A binder to the DUF6355 family natural product biosynthesis protein from Allokutzneria faces a problem of fit. The site is built largely from β-strands and presents aromatic rings and aliphatic side chains, with few charges to pair with. Such a surface must be covered closely enough to exclude water without stranding its polar groups.

The target sequence is: MRSSLKAAVTIATAVAAGAILTTTASAAPQSLSADLPYPCGHHTNNGSAYYGHCGPTDIRIRADYVSGGYTHYCVRANSNSFVGPTSVIRWSQYVDTNVSPQCHWLNPLR

The starting binder, a nanobody numbered sequentially along its chain, is: QVQLQESGGGLVQAGGSLRLSCAASGSVFSPLFMGWYRQAPGKQREFVAISQLVFRHYAGSVKGRFTISRDNAKNTVYLQMNSLEPEDTAVYYCNVWVGPTEYWGQGTQVTVSA

Predicted structure:
Amino acid sequence: MRSSLKAAVTIATAVAAGAILTTTASAAPQSLSADLPYPCGHHTNNGSAYYGHCGPTDIRIRADYVSGGYTHYCVRANSNSFVGPTSVIRWSQYVDTNVSPQCHWLNPLR
Amino acid sequence: QVQLQESGGGLVQAGGSLRLSCAASGSVFSPLFMGWYRQAPGKQREFVAISQLVFRHYAGSVKGRFTISRDNAKNTVYLQMNSLEPEDTAVYYCNVWVGPTEYWGQGTQVTVSA
């Protein structure tokens, strides 16, 4: 039966007796990332690119343009920040903890 | 609650120049991205140029002829259009992102006659 697997589960190859995780339960597959209100790292939604910072210190990130080149931003600890339209921003990633007041700080969503 | 006021369009002969302006007002905070799109009759709206910080990006068809610039104190973006050709004829729209919220101007007509 072709099932949409929706991550579904039945991965349990016969290991039967549920070894492999399920479900479930409350915490079905979703448990893999249930603690945070946003994905950590670069993520996109509806034409917008964001950087989800899940660590406790302010950091510097790099944002790469679709046309080539990049810029640096700083983001606050434990923040989710808009980086730019996906028509402009191809990717973003952690660089280091070298932040300064003169950095280009992103405003957290919230 | 954010208003965009475009100006600078008009009629010009091929080879001529025009400068468009777009001023953002209202509930703005240092717009991160300001740019321009255009739509010719019967065609889809297409990207022209966008600016952010010191970064500038252009559509291939206008690179080298158009220059985007901005005045951050006035929240205003400009498009200098040189060496205009009839195929540049379109309604030009200002586009601004204030965070993840996208805003569009009303459009200004640019007509390039042969």

Every structure and outcome here is computed, and no binding has been measured. Each step mutates the working design, the best so far, and is judged against it.

The first step is Ile50→Val/Gly99→Leu. Ile50, in CDR2, rests against target Val88, while Gly99, in CDR3, grazes target Phe82. For this variant, the predicted affinity declines sharply. No reliable pose emerges, so neither the shortened side chain at 50 nor the added bulk at 99 can be singled out.

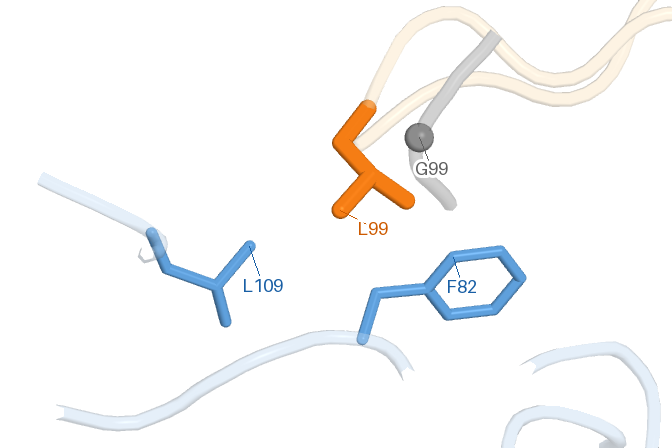
Gly99→Leu near target Phe82 and Leu109, with the old side chain gray, the new one orange and target residues blue. Here and below, any dashes link polar atoms that lie close in one sampled model; the description keeps to bonds found in a majority of the models.

Trp97→Asn replaces a CDR3 indole that lies against target Phe82 and Pro85. When it is introduced, modelled binding is weakened. Asn97 makes no stable contact, the pose shifts, and binder Phe33 and Ile50 lose target Val83 and Val88, respectively. A small amide probably cannot cover the two rings as the indole does.

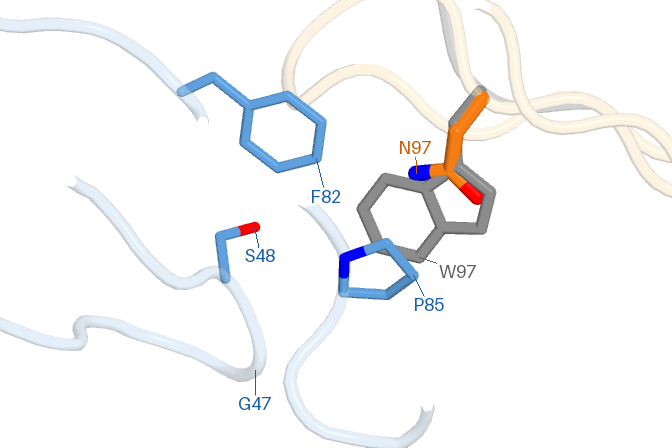
Trp97→Asn with target Gly47, Ser48, Phe82 and Pro85.

Phe33→Leu/Gly99→Tyr alters the same glycine along with a CDR1 ring that spans target Phe82, Val83, Gly84, Pro85 and Val88. In the presence of this pair, computed binding appears greatly diminished. Again the binder cannot be placed with confidence. Lost aromatic surface at 33 and crowding at 99 are both plausible causes.

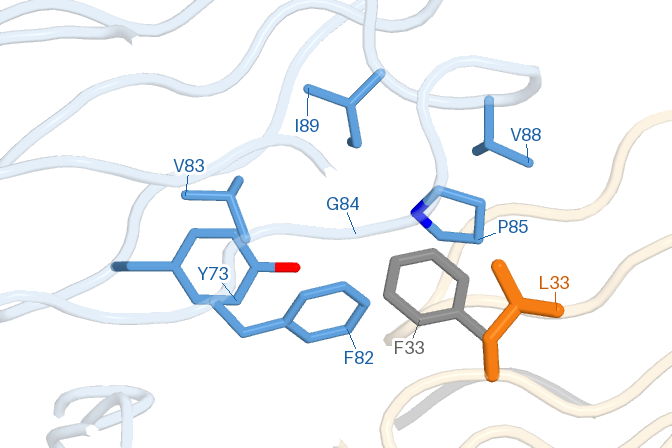
Phe33→Leu, laid onto the earlier pose, with target Phe82 to Pro85 and Val88.

Val54→Glu changes a CDR2 residue with no stable target contact. The predicted affinity improves, and the mutation enters the working design. Glu54 also stays clear of the target, so the contacts do not explain the gain.

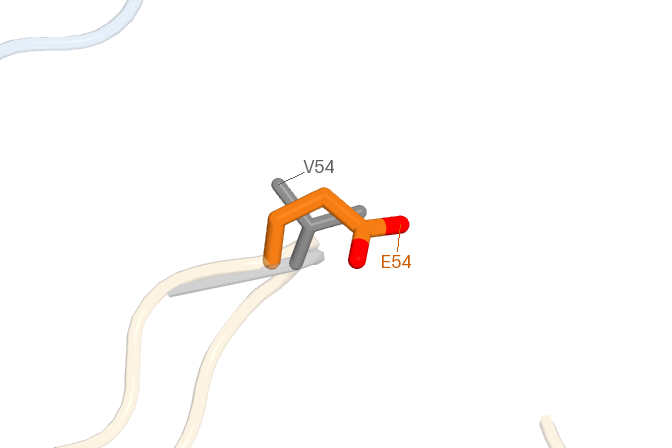
Val54→Glu, with no target residue close enough to be drawn.

Phe55→Ile removes a CDR2 ring that bridges target Tyr65 and Val88. When it is introduced into the working design, modelled binding is weakened. Ile55 keeps Tyr65 but loses Val88, suggesting that a branched chain lacks the breadth to cover both.

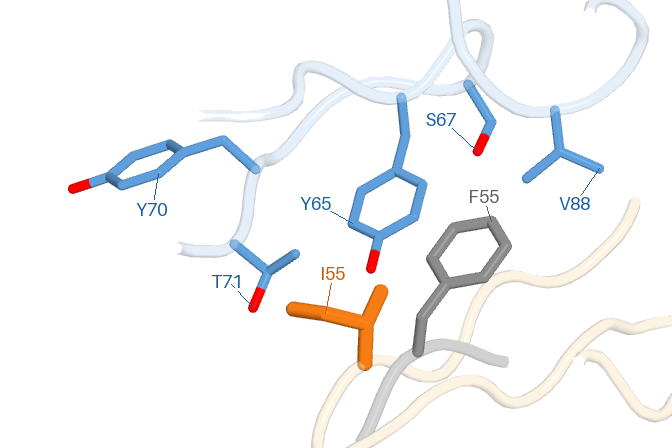
Phe55→Ile with target Tyr65, Thr71 and Val88.

Leu32→Asp/Phe33→Trp changes two CDR1 neighbors. Leu32 has no lasting contact, whereas Phe33 covers target Phe82 to Pro85, Val88 and now Ile89. With this pair, computed binding appears enhanced, and both mutations are carried forward. In a shifted pose, Trp33 retains most of that packing and hydrogen-bonds to the backbone of target Val83. Asp32 brushes target Phe82, and binder Pro31 loses a contact with target Leu106. The indole NH, a donor that phenylalanine lacks, is an attractive explanation, although neither mutation is tested alone.

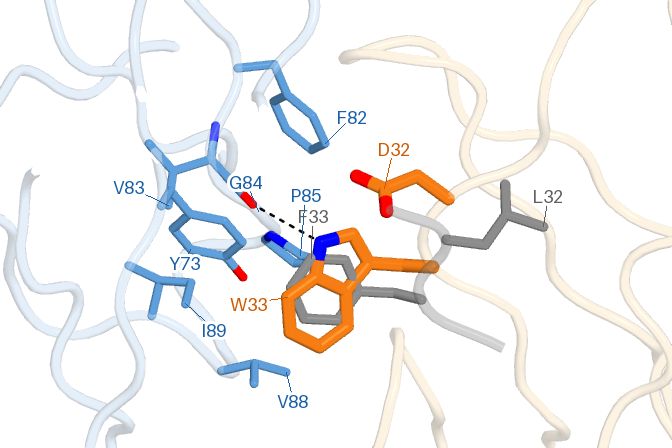
Leu32→Asp/Phe33→Trp with target Phe82 to Pro85, Val88 and Ile89.

Glu102→Gln neutralizes a CDR3 side chain that does not engage the target. For this variant, the predicted affinity improves, and Gln102 is retained. It forms no stable contact either, leaving the gain without an explanation at the interface.

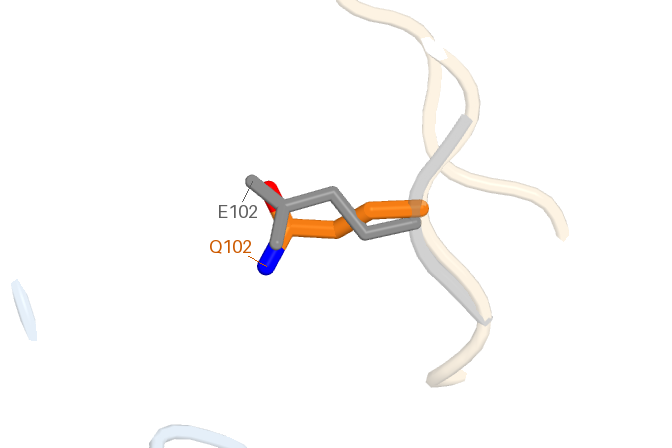
Glu102→Gln, with no target residue near enough to be shown.

Phe55→Leu returns to the ring between target Tyr65 and Val88. When it is introduced, modelled binding is severely weakened. Leu55 touches target Thr71 instead, binder His57 moves from target Ser67 to Tyr65 and Val88, and Ile50 loses Val88. Binder Tyr37 gains a hydrogen bond to target Ser87, but these substitute contacts apparently cannot replace the phenyl ring.

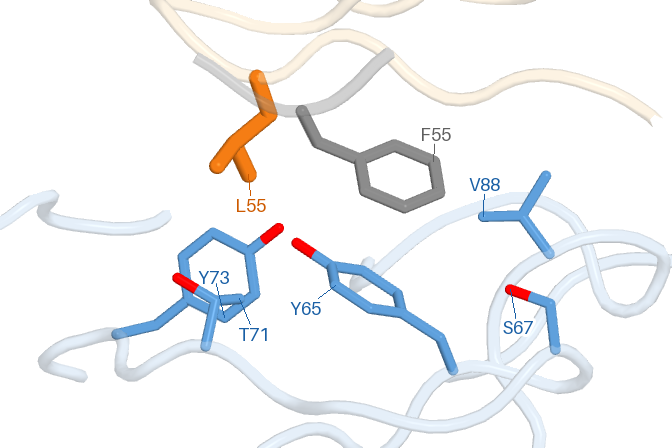
Phe55→Leu with target Tyr65, Ser67, Thr71 and Val88.

Ser30→Gln/Phe55→Ile alters that ring together with a CDR1 serine that has no stable contact. In their presence, computed binding appears much diminished. Gln30 finds no partner, Ile55 holds only target Tyr65, and binder His57 and Tyr37 rearrange as in the previous step. The loss exceeds that for Ile55 alone, but the working design has since changed, so the difference cannot be assigned to Gln30.

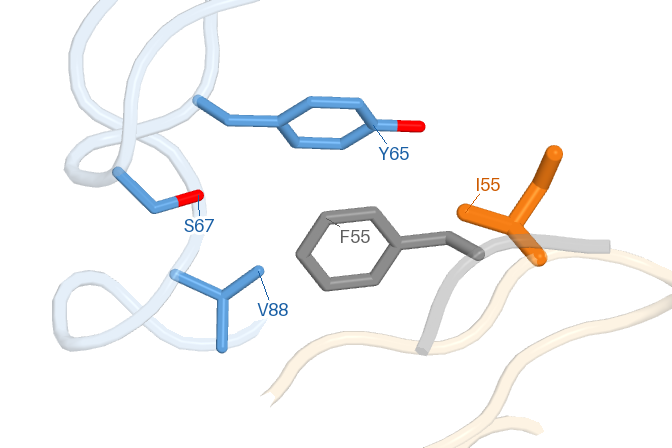
Phe55→Ile with target Tyr65, Ser67 and Val88.

Pro31→Ile/Val98→Lys changes one residue each in CDR1 and CDR3, neither now in steady contact with the target. The predicted affinity improves, and both join the working design. Ile31 nestles against target Tyr73 and Leu106, while Lys98 makes no stable contact and binder Trp33 loses target Phe82. The added hydrophobic packing may account for the gain, though a contribution from Lys98 cannot be excluded.

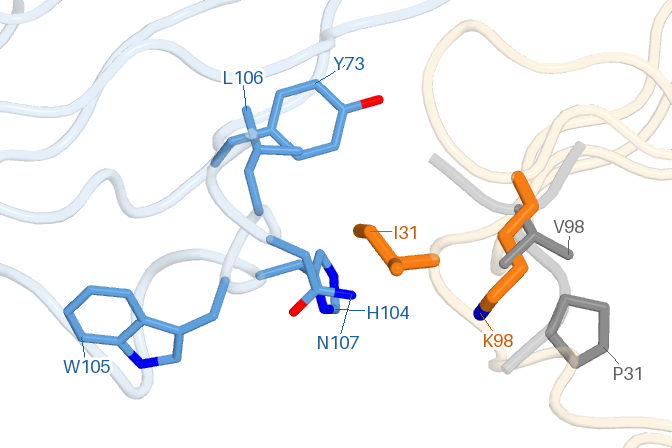
Pro31→Ile/Val98→Lys, with the old binder laid onto the new pose, and target Tyr73 and His104 to Asn107.

In Phe29→Tyr/Ile50→Lys, the original CDR1 phenylalanine just reaches target Asn107 and the isoleucine sits on target Val88. When the pair is introduced, modelled binding is greatly weakened. Tyr29 has no stable contact, and Lys50 still meets Val88, but the pose shifts. Binder Trp33 regains target Phe82, while Ile31 loses both its partners and Phe55 loses target Tyr65. A charge beside a hydrophobic patch may be costly, although the two mutations are not separated.

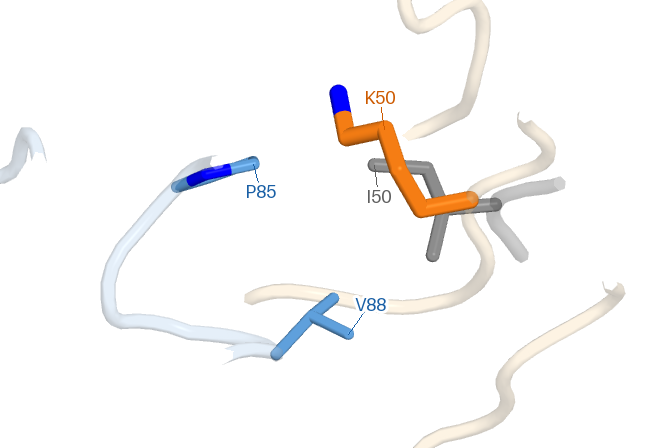
Ile50→Lys with target Pro85 and Val88.

Phe55→Leu/Gly99→Lys replaces the ring on target Tyr65 and Val88 and the glycine beside target Phe82. Computed binding appears greatly diminished, and no dependable pose is found. Leu55 is already unfavorable alone, but all three variants that enlarge Gly99 lack a reliable pose, hinting that this position needs little bulk or a flexible backbone.

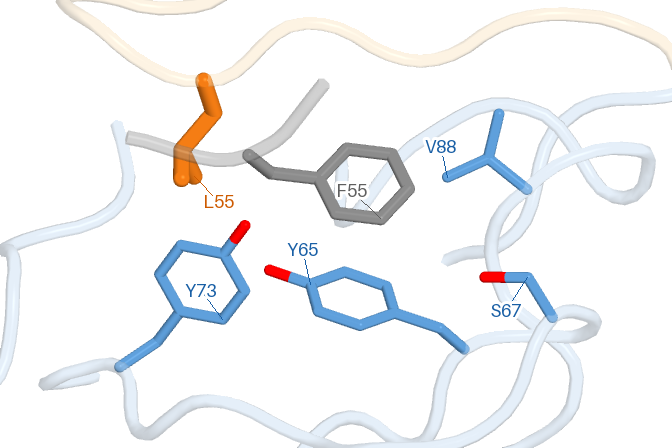
Phe55→Leu with target Tyr65, Tyr73 and Val88.

Gln52→Leu/Phe55→Leu changes the same ring and a CDR2 amide that both hydrogen-bonds to and lies against target Tyr73. For this variant, the predicted affinity declines steeply. Leu52 only skims Tyr73, and Leu55 keeps only target Tyr65. Despite new contacts elsewhere, including with target Ser87, binder Ile31 loses its packing and Trp33 its backbone hydrogen bond. Leucine cannot bond to a tyrosine hydroxyl, which may add to the cost of Leu55.

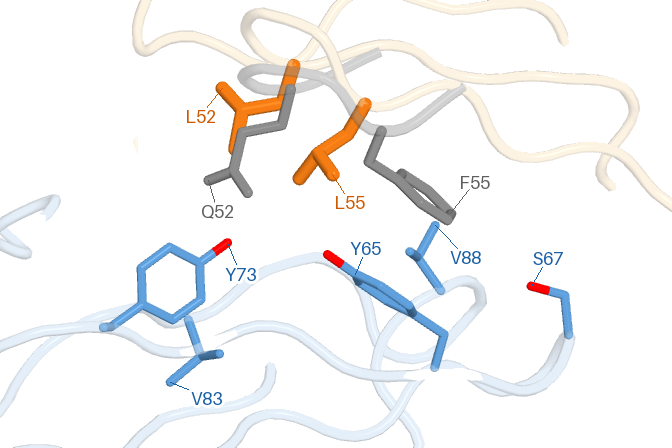
Gln52→Leu/Phe55→Leu with target Tyr65, Tyr73 and Val88.

Leu53→Met/Phe55→Leu again replaces the bridging ring, now with a CDR2 leucine that contacts target His104. When these are introduced, modelled binding is weakened. Met53 preserves the His104 contact, while Leu55 moves to target Thr71 and binder His57 takes over Tyr65 and Val88. Binder Ile31 loses target Tyr73, and Trp33 its hydrogen bond. The loss is milder than for Leu55 alone, but the changed background prevents crediting methionine.

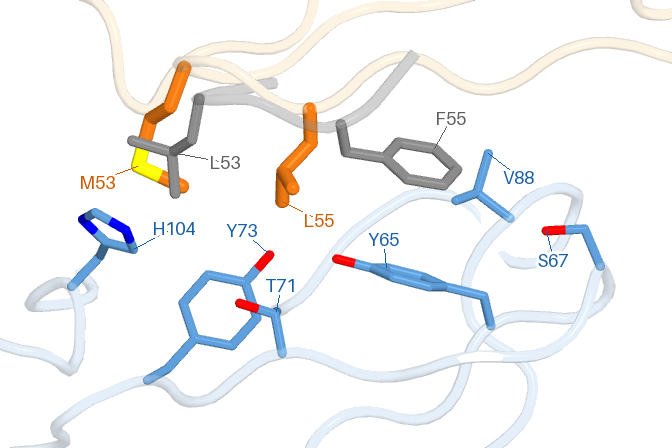
Leu53→Met/Phe55→Leu with target Tyr65, Thr71, Val88 and His104.

Gln52→Val/Phe55→Met removes the amide on target Tyr73 and the ring on target Tyr65 and Val88. In their presence, computed binding appears markedly diminished. Val52 has no stable contact, and Met55 reaches Tyr65 and Thr71, leaving Val88 to binder Phe47 and His57. Binder Trp33 again loses its hydrogen bond. Even a long, flexible chain seems unable to reproduce the bridge, though its effect is confounded with that of Val52.

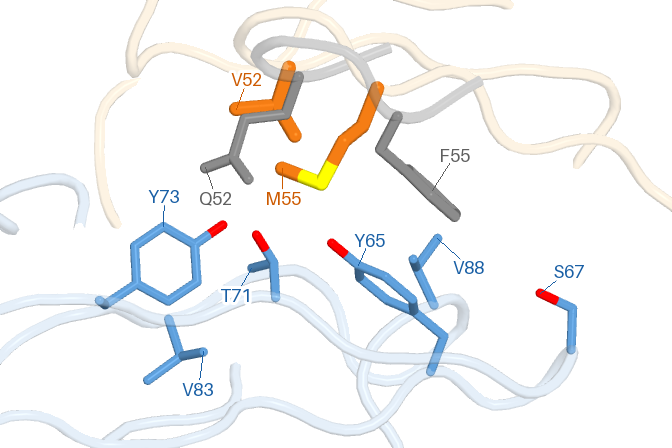
Gln52→Val/Phe55→Met with target Tyr65, Thr71, Tyr73 and Val88.

Ile31→Phe enlarges the CDR1 side chain that lies against target Tyr73 and Leu106. For this variant, the predicted affinity declines. Phe31 gives up both for target Asn107, although binder Trp33 recovers target Phe82. The rigid ring probably fits this space less well than isoleucine.

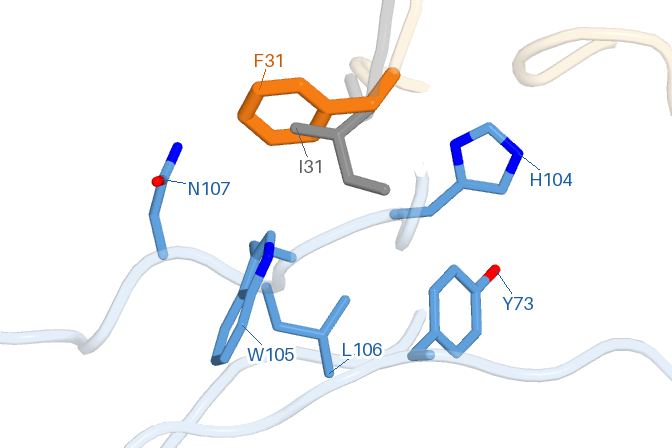
Ile31→Phe with target Tyr73, Leu106 and Asn107.

The best design overall therefore carries Pro31→Ile/Leu32→Asp/Phe33→Trp/Val54→Glu/Val98→Lys/Glu102→Gln. It has a confidently modelled interface and is predicted to bind far better than the starting nanobody.

Its sequence is: QVQLQESGGGLVQAGGSLRLSCAASGSVFSIDWMGWYRQAPGKQREFVAISQLEFRHYAGSVKGRFTISRDNAKNTVYLQMNSLEPEDTAVYYCNVWKGPTQYWGQGTQVTVSA

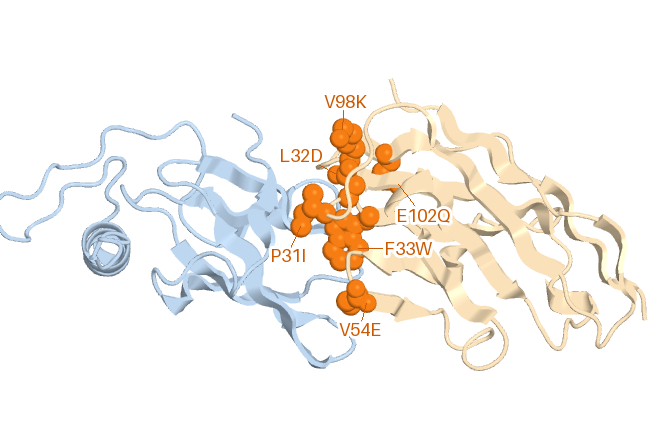
The whole final complex, with the target pale blue, the binder pale orange and side chains that differ from the start as orange spheres.

Against this target, the predictions favor broad aromatic side chains at three binder positions. Phe55 bridges target Tyr65 and Val88, Trp97 covers target Phe82 and Pro85, and Trp33 lies over target Gly84, Pro85, Val88 and Ile89 while hydrogen-bonding to the Val83 backbone. Around them, the favored design places a branched aliphatic residue at 31 against target Tyr73 and Leu106, and an amide at 52 that can bond to Tyr73. Binder Ile50 on target Val88, Leu53 on His104 and the unvaried Pro100 on Tyr50, Phe82 and Leu109 complete the packing. Glu54 and Gln102 are also favored, for reasons the contacts do not reveal.

The predictions argue most clearly against aliphatic replacements for Phe55, a small polar residue at 97 and phenylalanine at 31. Enlarging Gly99, shortening or charging Ile50 and removing the amide at 52 also look best avoided, although each is seen only alongside another mutation.